The target was a DUF2190 family protein from Nostoc, possibly a single domain of it.

Target sequence: MAISYQAQSTVAGVQRAPGYLTVTTAGSIAAGAKSVFIYNAGTKNGIVLGANIVPGQGLSWETTGNDTIGAIAYDPTKDAAATATGTTFWISSLS

Starting minibinder sequence: DNIMKAIELMVERKNAKLKGKVKEFNKAFEKFKGVFKDMDEVELIVSDEGILAIFRSKNLIIRFYIS

Co-folded model of the target and the binder:
Amino acid sequence: MAISYQAQSTVAGVQRAPGYLTVTTAGSIAAGAKSVFIYNAGTKNGIVLGANIVPGQGLSWETTGNDTIGAIAYDPTKDAAATATGTTFWISSLS
Amino acid sequence: DNIMKAIELMVERKNAKLKGKVKEFNKAFEKFKGVFKDMDEVELIVSDEGILAIFRSKNLIIRFYIS
């Protein structure tokens, strides 16, 4: 199966086009999401949950039932050694 | 540990141009071990497009990859 870094969400009665935000500043995805996707679409390292995420690397979480995803801190402006970098993350979350 | 070794072997056999990415993938994997530790299953997919690890448990799927 082909690897996808973008999730398409379907809800009863509504189907939505896939979407993501282009993010270049530090922030956090609030706790409570059912699905989160983060991908380093830039050319330099960034940070997710305190770890380096290199160009082309990504993560996704998907939950079922009553479970939700905790807060996820990210920073595309530096790497884990605190060196200023400046990369671009693609971020999508669904609740 | 066994998952990281399996990734190295699969990349060695399947696609030499991913070798440089295996080191970075495994470094990030090591930092995220706490995130993966309670998962029941792992599926490893190595292709010309990249490396994907899919971790599954009852109510959670985590995909960890480089492309």
């Amino acid at each position: 199966m082909a690897i996808s870094y973008q999730a398409q969400s379907t809800v009863a009665g509504v189907q939505r086009a896939p979407g993501y935000l282009t993010v270049t500043t530090a922030g956090s995805i609030a706790a409570g999401a059912k699905s989160v996707f983060i991908y380093n679409a830039g050319t330099k390292n960034g940070i997710v949950l305190g770890a380096n995420i290199v160009p082309g690397q990504g993560l996704s979480w998907e939950t079922t039932g009553n479970d939700t995803i905790g807060a996820i801190a990210y920073d595309p402006t530096k790497d884990a050694a605190a060196t200023a970098t400046g990369t671009t993350f693609w971020i999508s979350s669904l609740s | 540990d066994n998952i990281m070794k399996a990734i190295e072997l699969m990349v060695e056999r399947k696609n030499a141009k991913l070798k440089g990415k295996v080191k970075e993938f495994n470094k990030a994997f090591e930092k995220f071990k706490g995130v993966f530790k309670d998962m029941d299953e792992v599926e490893l997919i190595v292709s010309d497009e990249g490396i994907l690890a899919i971790f599954r448990s009852k109510n959670l799927i985590i995909r960890f990859y480089i492309s």

Every structure and binding effect below was computed rather than measured, so read each as a prediction.

## Candidate 1: F55P

F55, in the binder's second strand, had no steady contact with the target. Relative to the starting design, F55P was predicted to be highly detrimental to binding. The mutant could not be placed on the target with confidence. Proline lacks a backbone NH and fits poorly within a sheet, so it probably damaged the binder's own fold.

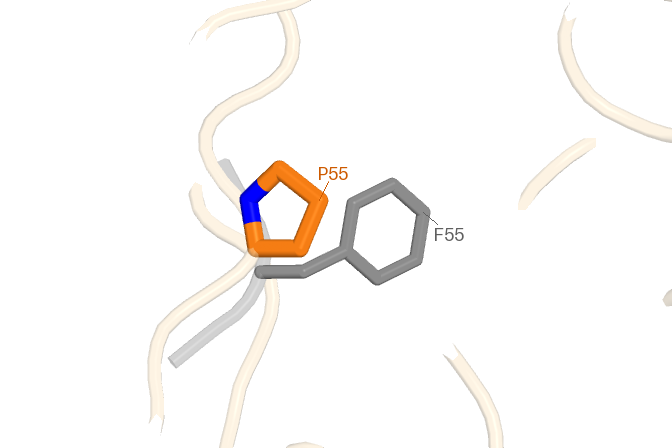
F55P, with the old side chain gray and the new one orange; target residues, blue in these close-ups, are too distant to appear here. Throughout, dashed lines are the polar contacts of just the one model drawn; the text follows the consensus of the predictions, so the two can differ.

## Candidate 2: R63Q

R63, in the binder's third strand, paired its backbone with target S60 and formed a salt bridge with target E62. Swapping in R63Q was expected to leave a weaker binder. No reliable bound arrangement emerged. Glutamine can make the same backbone bonds but carries no charge, which suggests that the attraction to target E62 mattered.

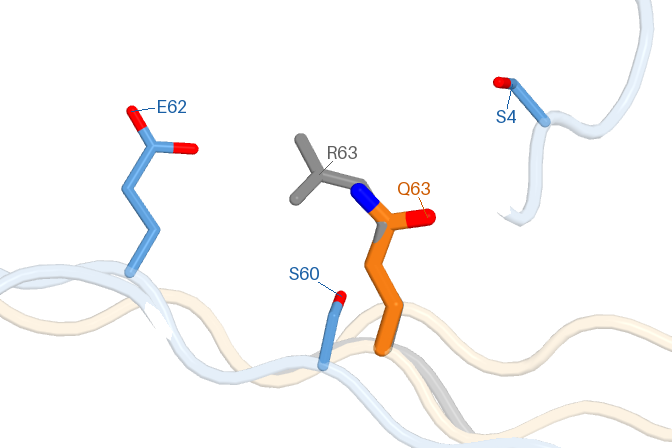
R63Q laid onto the earlier pose, with target S4, S60 and E62.

## Candidate 3: Y65H

Further along the binder's third strand, Y65 lay against target Y39, G58 and L59 and shared a backbone hydrogen bond with G58. In the predictions, Y65H appeared neutral, so the starting design remained the running best.

Histidine kept the backbone bond and the contact with target G58 and added another hydrogen bond to that residue's backbone, while binder I45 reached target Q6. These gains may have offset the lost packing against target Y39 and L59.

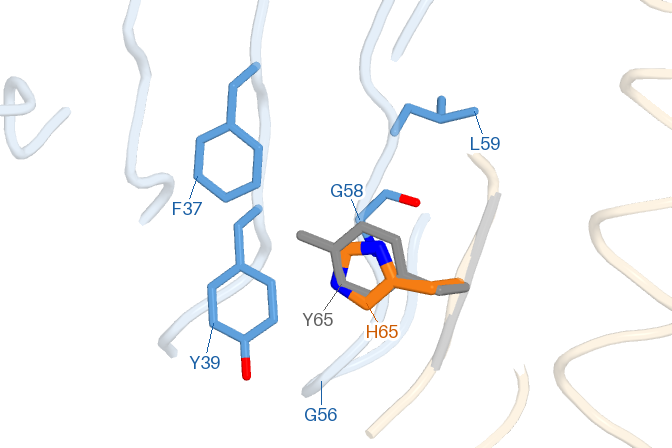
Y65H among target F37, Y39, G56, G58 and L59.

## Candidate 4: L60Y

L60, at the start of the binder's third strand, rested against target W61. L60Y was computed to be very damaging to binding relative to the running best. The modelled complex became too uncertain to read contacts from. A long, rigid ring with a polar tip may have been a poor fit for a hydrophobic spot that accommodated leucine.

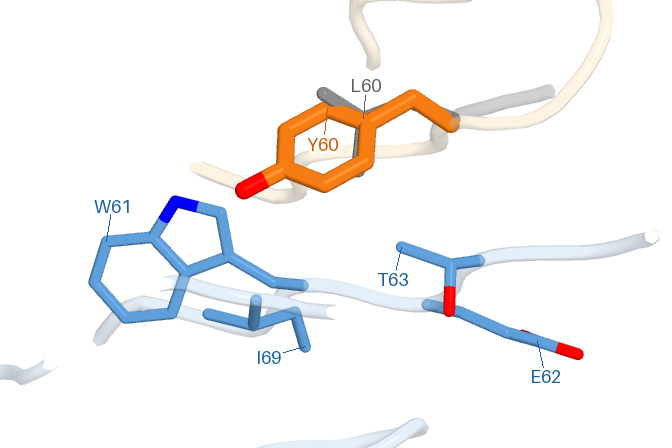
L60Y laid onto the earlier pose, with target W61, E62, T63 and I69.

## Candidate 5: N59M

N59, in the binder loop before the third strand, paired its backbone with target T64, made further hydrogen bonds to target T64 and D67, and lay against D67. Introducing N59M gave a much weaker predicted binder. It had no dependable placement on the target. Methionine cannot reproduce the hydrogen bonding of an amide and was probably too hydrophobic for this polar target loop.

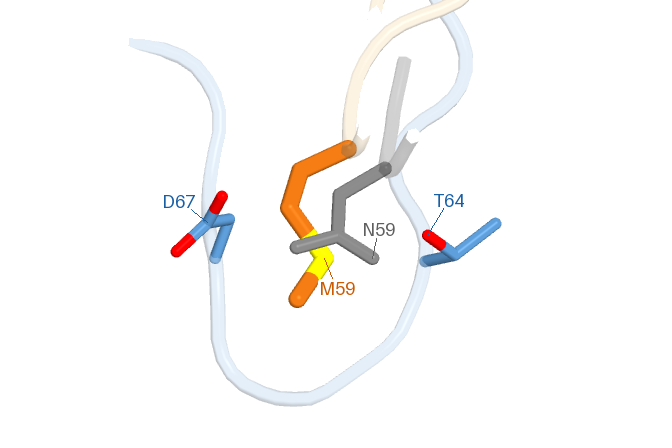
N59M beside target T64 and D67.

## Candidate 6: K31M

K31, on the binder's second helix, touched target A51. In the models, K31M seemed to make no real difference to binding, and it was not kept. Methionine retained that contact and also reached target N52. Lysine has a long hydrocarbon stem beneath its charge, and methionine plausibly stood in for that stem.

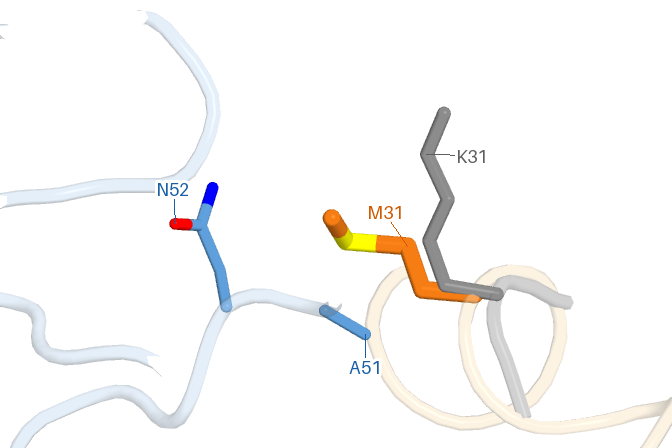
K31M near target A51 and N52.

## Candidate 7: Y65L

Y65L removed the binder ring that sat against target Y39, G58 and L59. Compared with the running best, the mutation was predicted to be detrimental to binding. The binder's position on the target became uncertain. Since histidine had been tolerated, the site seemed to prefer a flat aromatic ring over a side chain that was merely hydrophobic.

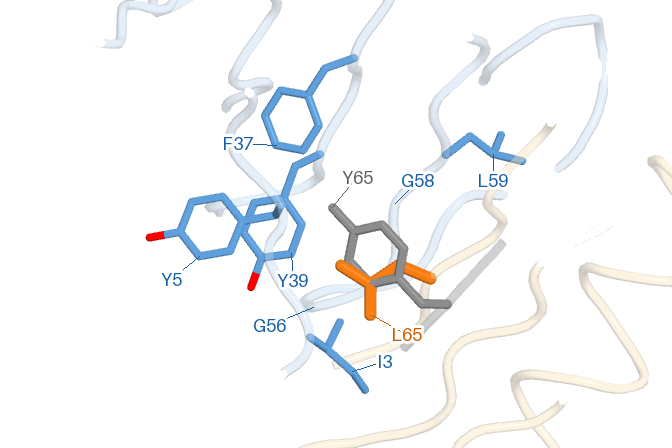
Y65L laid onto the earlier pose, with target residues including F37, Y39, G58 and L59.

## Candidate 8: K58L

K58, a binder loop residue, only grazed target T64. Swapping in K58L was expected to leave an about equally good binder, and the running best stood. Leucine likewise just brushed target T64, while binder N59 lost its hydrogen bond to target D67. Apparently neither that bond nor the lysine's charge was essential.

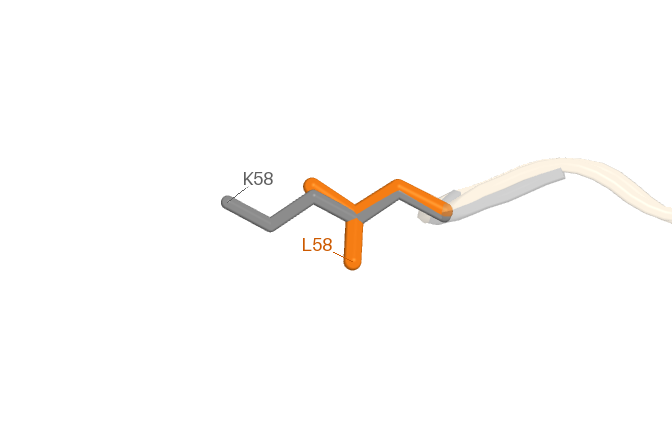
K58L, with no target residue near enough to be drawn.

## Candidate 9: N59Q

N59Q added one carbon to the binder side chain that hydrogen-bonded to target T64 and D67. By computation it appeared neutral, and it was not carried forward.

Glutamine kept the backbone bond to target T64 and lay against both T64 and D67, but the other hydrogen bonds disappeared. Set beside the methionine result, this suggests that a polar amide suited the site even without those particular bonds.

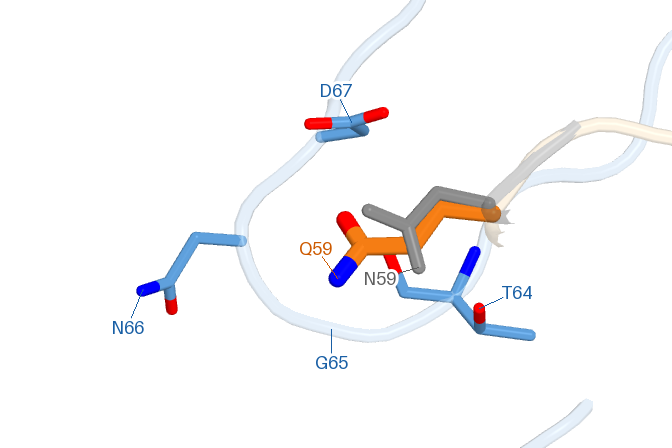
N59Q alongside target T64, G65, N66 and D67.

## Candidate 10: Y65I

Y65I put a beta-branched side chain where the binder's tyrosine met target Y39, G58 and L59. It was predicted to harm binding relative to the running best. No trustworthy complex was obtained. Isoleucine usually suits strands, yet it fared as leucine had, strengthening the inference that this position needed a ring.

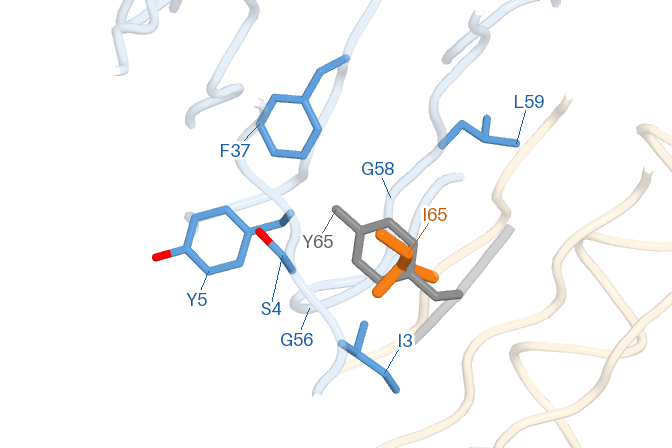
Y65I laid onto the earlier pose, with target residues including F37, G56, G58 and L59.

## Candidate 11: L60F

L60F replaced the binder leucine next to target W61 with a wholly nonpolar ring. The swap left a weaker binder in the predictions. Its bound position was unresolved, although the penalty was smaller than with tyrosine. Aromatic bulk was probably the shared problem, with tyrosine's hydroxyl perhaps adding to the cost.

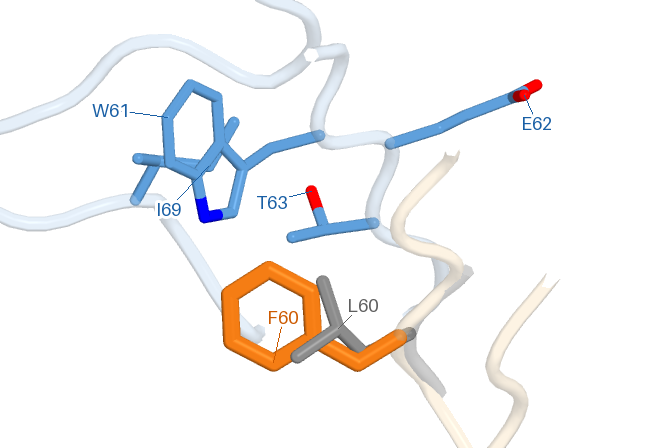
L60F with target W61, E62, T63 and I69.

## Candidate 12: I66T

I66, at the end of the binder's third strand, leaned on target V54. In the models, I66T appeared to boost binding, and this candidate became the running best.

Threonine lay against target Q57 and hydrogen-bonded to it, while binder Y65 lost its packing against target G58. Threonine keeps isoleucine's strand-friendly branching but is smaller and carries a hydroxyl, which probably made it a better neighbour for the polar glutamine.

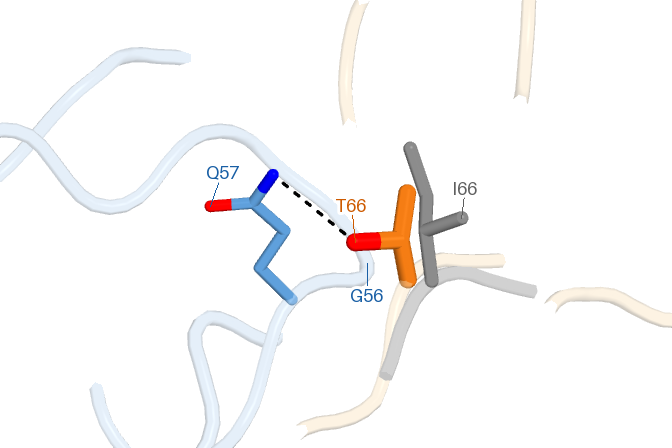
I66T next to target G56 and Q57.

## Candidate 13: I62E

I62, midway along the binder's third strand, pressed against target W61. Relative to the running best, which now carried I66T, I62E was predicted to be severely detrimental to binding. The mutant had no well-defined place on the target. Burying a carboxylate against tryptophan would strip it of water without supplying an opposite charge, a likely source of the penalty.

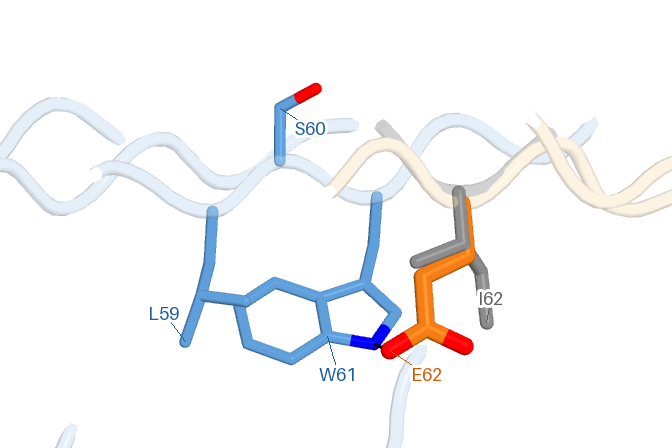
I62E with target L59, S60 and W61.

## Candidate 14: E49D

E49 sat in a binder loop and made no lasting contact with the target. With E49D swapped in, the binder was expected to be about as good as before, and the mutation was dropped. Aspartate made no steady contact either. Shortening this side chain while keeping its charge presumably changed little that the target could sense.

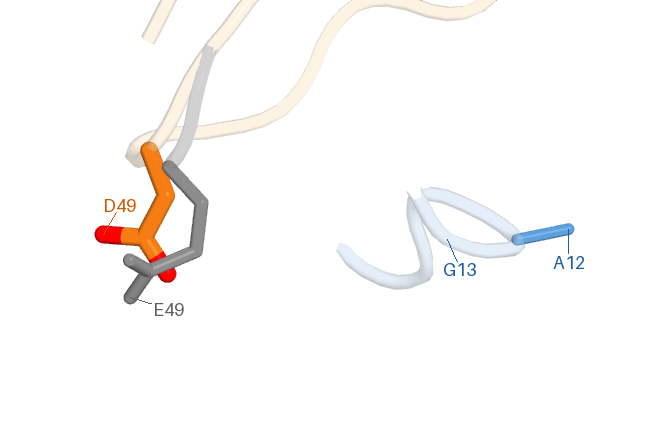
E49D with target A12 and G13.

## Candidate 15: L44V

In the running best, L44 of the binder's first strand made backbone hydrogen bonds with target S4 and Q6 and touched target Y5. According to the predictions, L44V boosted binding greatly, and it joined I66T in the running best.

Valine itself had no steady target contact. Elsewhere, binder E24 met target V54, binder F36 met target L49, and binder Y65 regained its packing against target G58. Hydrogen bonds from binder T66 to target Q57 and from binder S67 to the backbone of target G56 were lost. The smaller, strand-favoring valine may have let the second helix settle against the target, though the contacts do not establish how.

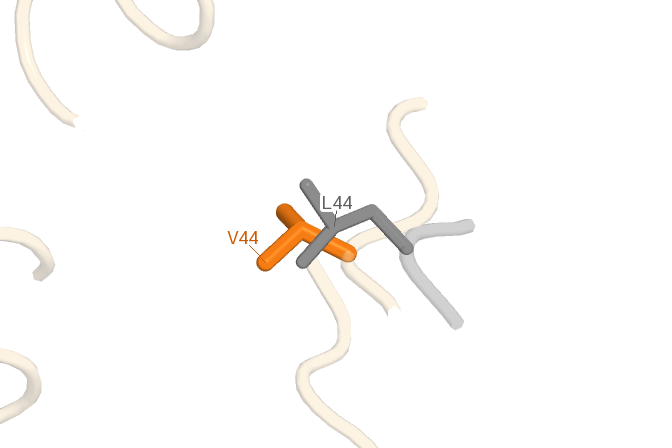
L44V, with no target residue close enough to be shown.

## Candidate 16: K31Q

Binder K31 now rested against target G50 and A51. K31Q was computed to be detrimental to binding relative to the running best.

Glutamine hydrogen-bonded to the backbone of target N52, and the binder shifted. Binder S67 recovered its bond to target G56, but binder E24, F36 and Y65 lost their packing against target V54, L49 and G58, respectively. Methionine had been tolerated in the starting design, so a long hydrocarbon stretch probably served this position better than a shorter, polar amide.

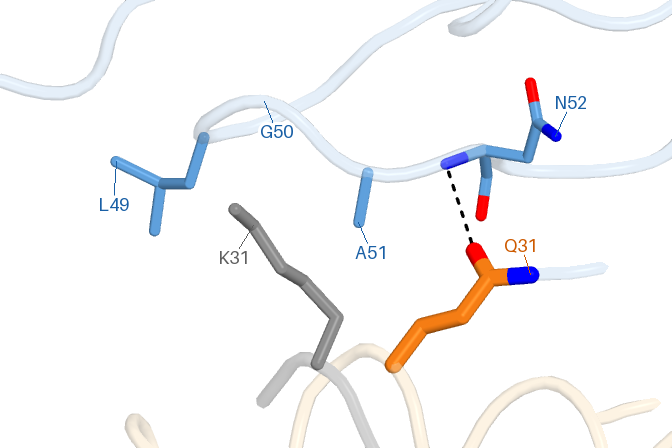
K31Q near target L49, G50, A51 and N52.

## Candidate 17: I7S

I7, in the binder's first helix, had no persistent target contact. Swapping in I7S was expected to make the binder weaker.

Serine made no steady contact either, yet the binder shifted and lost the same packing through E24, F36 and Y65. Binder T66 hydrogen-bonded to target Q57, and binder S67 touched and bonded to target G56, evidently without compensating. Isoleucine may have supported the hydrophobic core that positioned the binding surface.

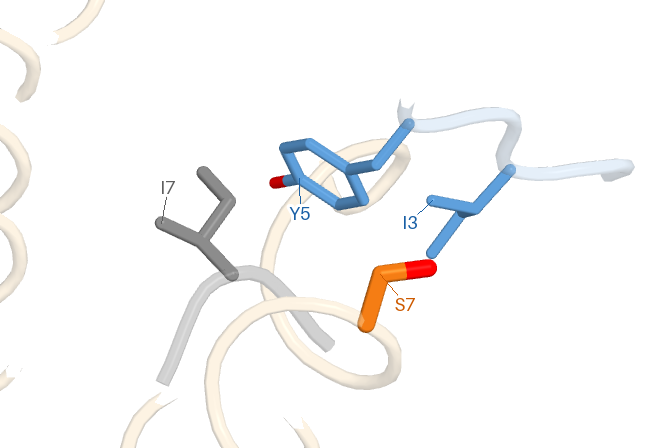
I7S with target I3 and Y5.

## Candidate 18: T66I

Binder T66 lay against target Q57, and T66I restored the original residue while retaining L44V. In the models, this appeared to compromise binding severely.

Isoleucine only skimmed target V54, G56 and Q57. Binder F32 gained contact with target V48 and binder S67 bonded to the backbone of target G56, but binder F36 lost target L49. Threonine had no hydrogen bond to target Q57 in the running best, so its advantage probably owed more to size and polarity than to that single bond.

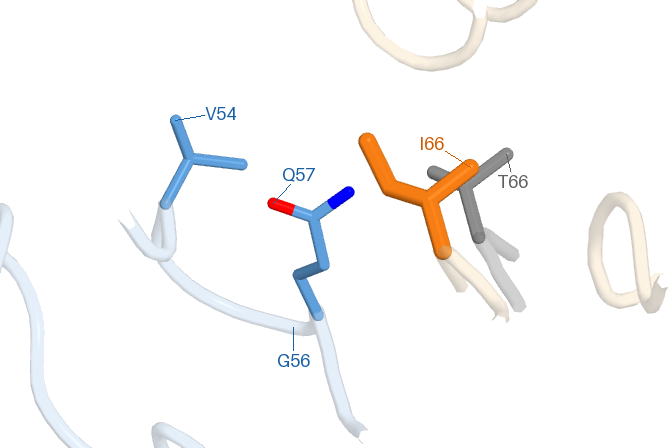
T66I beside target V54, G56 and Q57.

## The final design and what the target favored

The best design overall was candidate 15, carrying I66T+L44V, and it was predicted to bind far better than the start, with a confidently modelled interface.

Final sequence: DNIMKAIELMVERKNAKLKGKVKEFNKAFEKFKGVFKDMDEVEVIVSDEGILAIFRSKNLIIRFYTS

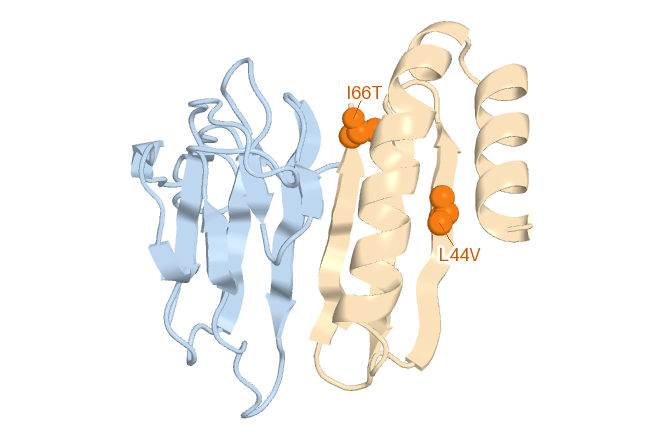
The whole final complex, with the target pale blue, the binder pale orange and the side chains changed by I66T+L44V as orange spheres.

The predictions favored a binder that paired a strand with the target's own, through backbone hydrogen bonds from binder N59, I61, R63 and Y65 to target T64, E62, S60 and G58, respectively. Along that stretch of the binder, they preferred a polar amide at 59 beside target T64 and D67, aliphatic side chains at 60 and 62 against target W61, and a positive charge at 63 opposite target E62. Binder position 65 did best with an aromatic ring by target G58, and 66 with a small, polar threonine against target Q57.

The binder's second helix supplied the rest of the interface, with E24, K31, F32, V35 and F36 covering a largely hydrophobic target patch that included L49, A51, I53, V54, L59 and W61. Of these binder positions only 31 was varied, and it favored a long side chain with a hydrocarbon stem. Away from the final interface, the models preferred valine at binder position 44, isoleucine at 7 and phenylalanine at 55.

The predictions argued against proline within the binder's second strand, serine at 7, glutamine at 31, methionine at 59, aromatic bulk at 60, a negative charge at 62, loss of the charge at 63, aliphatic replacements at 65 and isoleucine at 66. Extra hydrogen bonds at the edge of the interface did not improve predicted binding when they came with a loss of helix packing against target L49.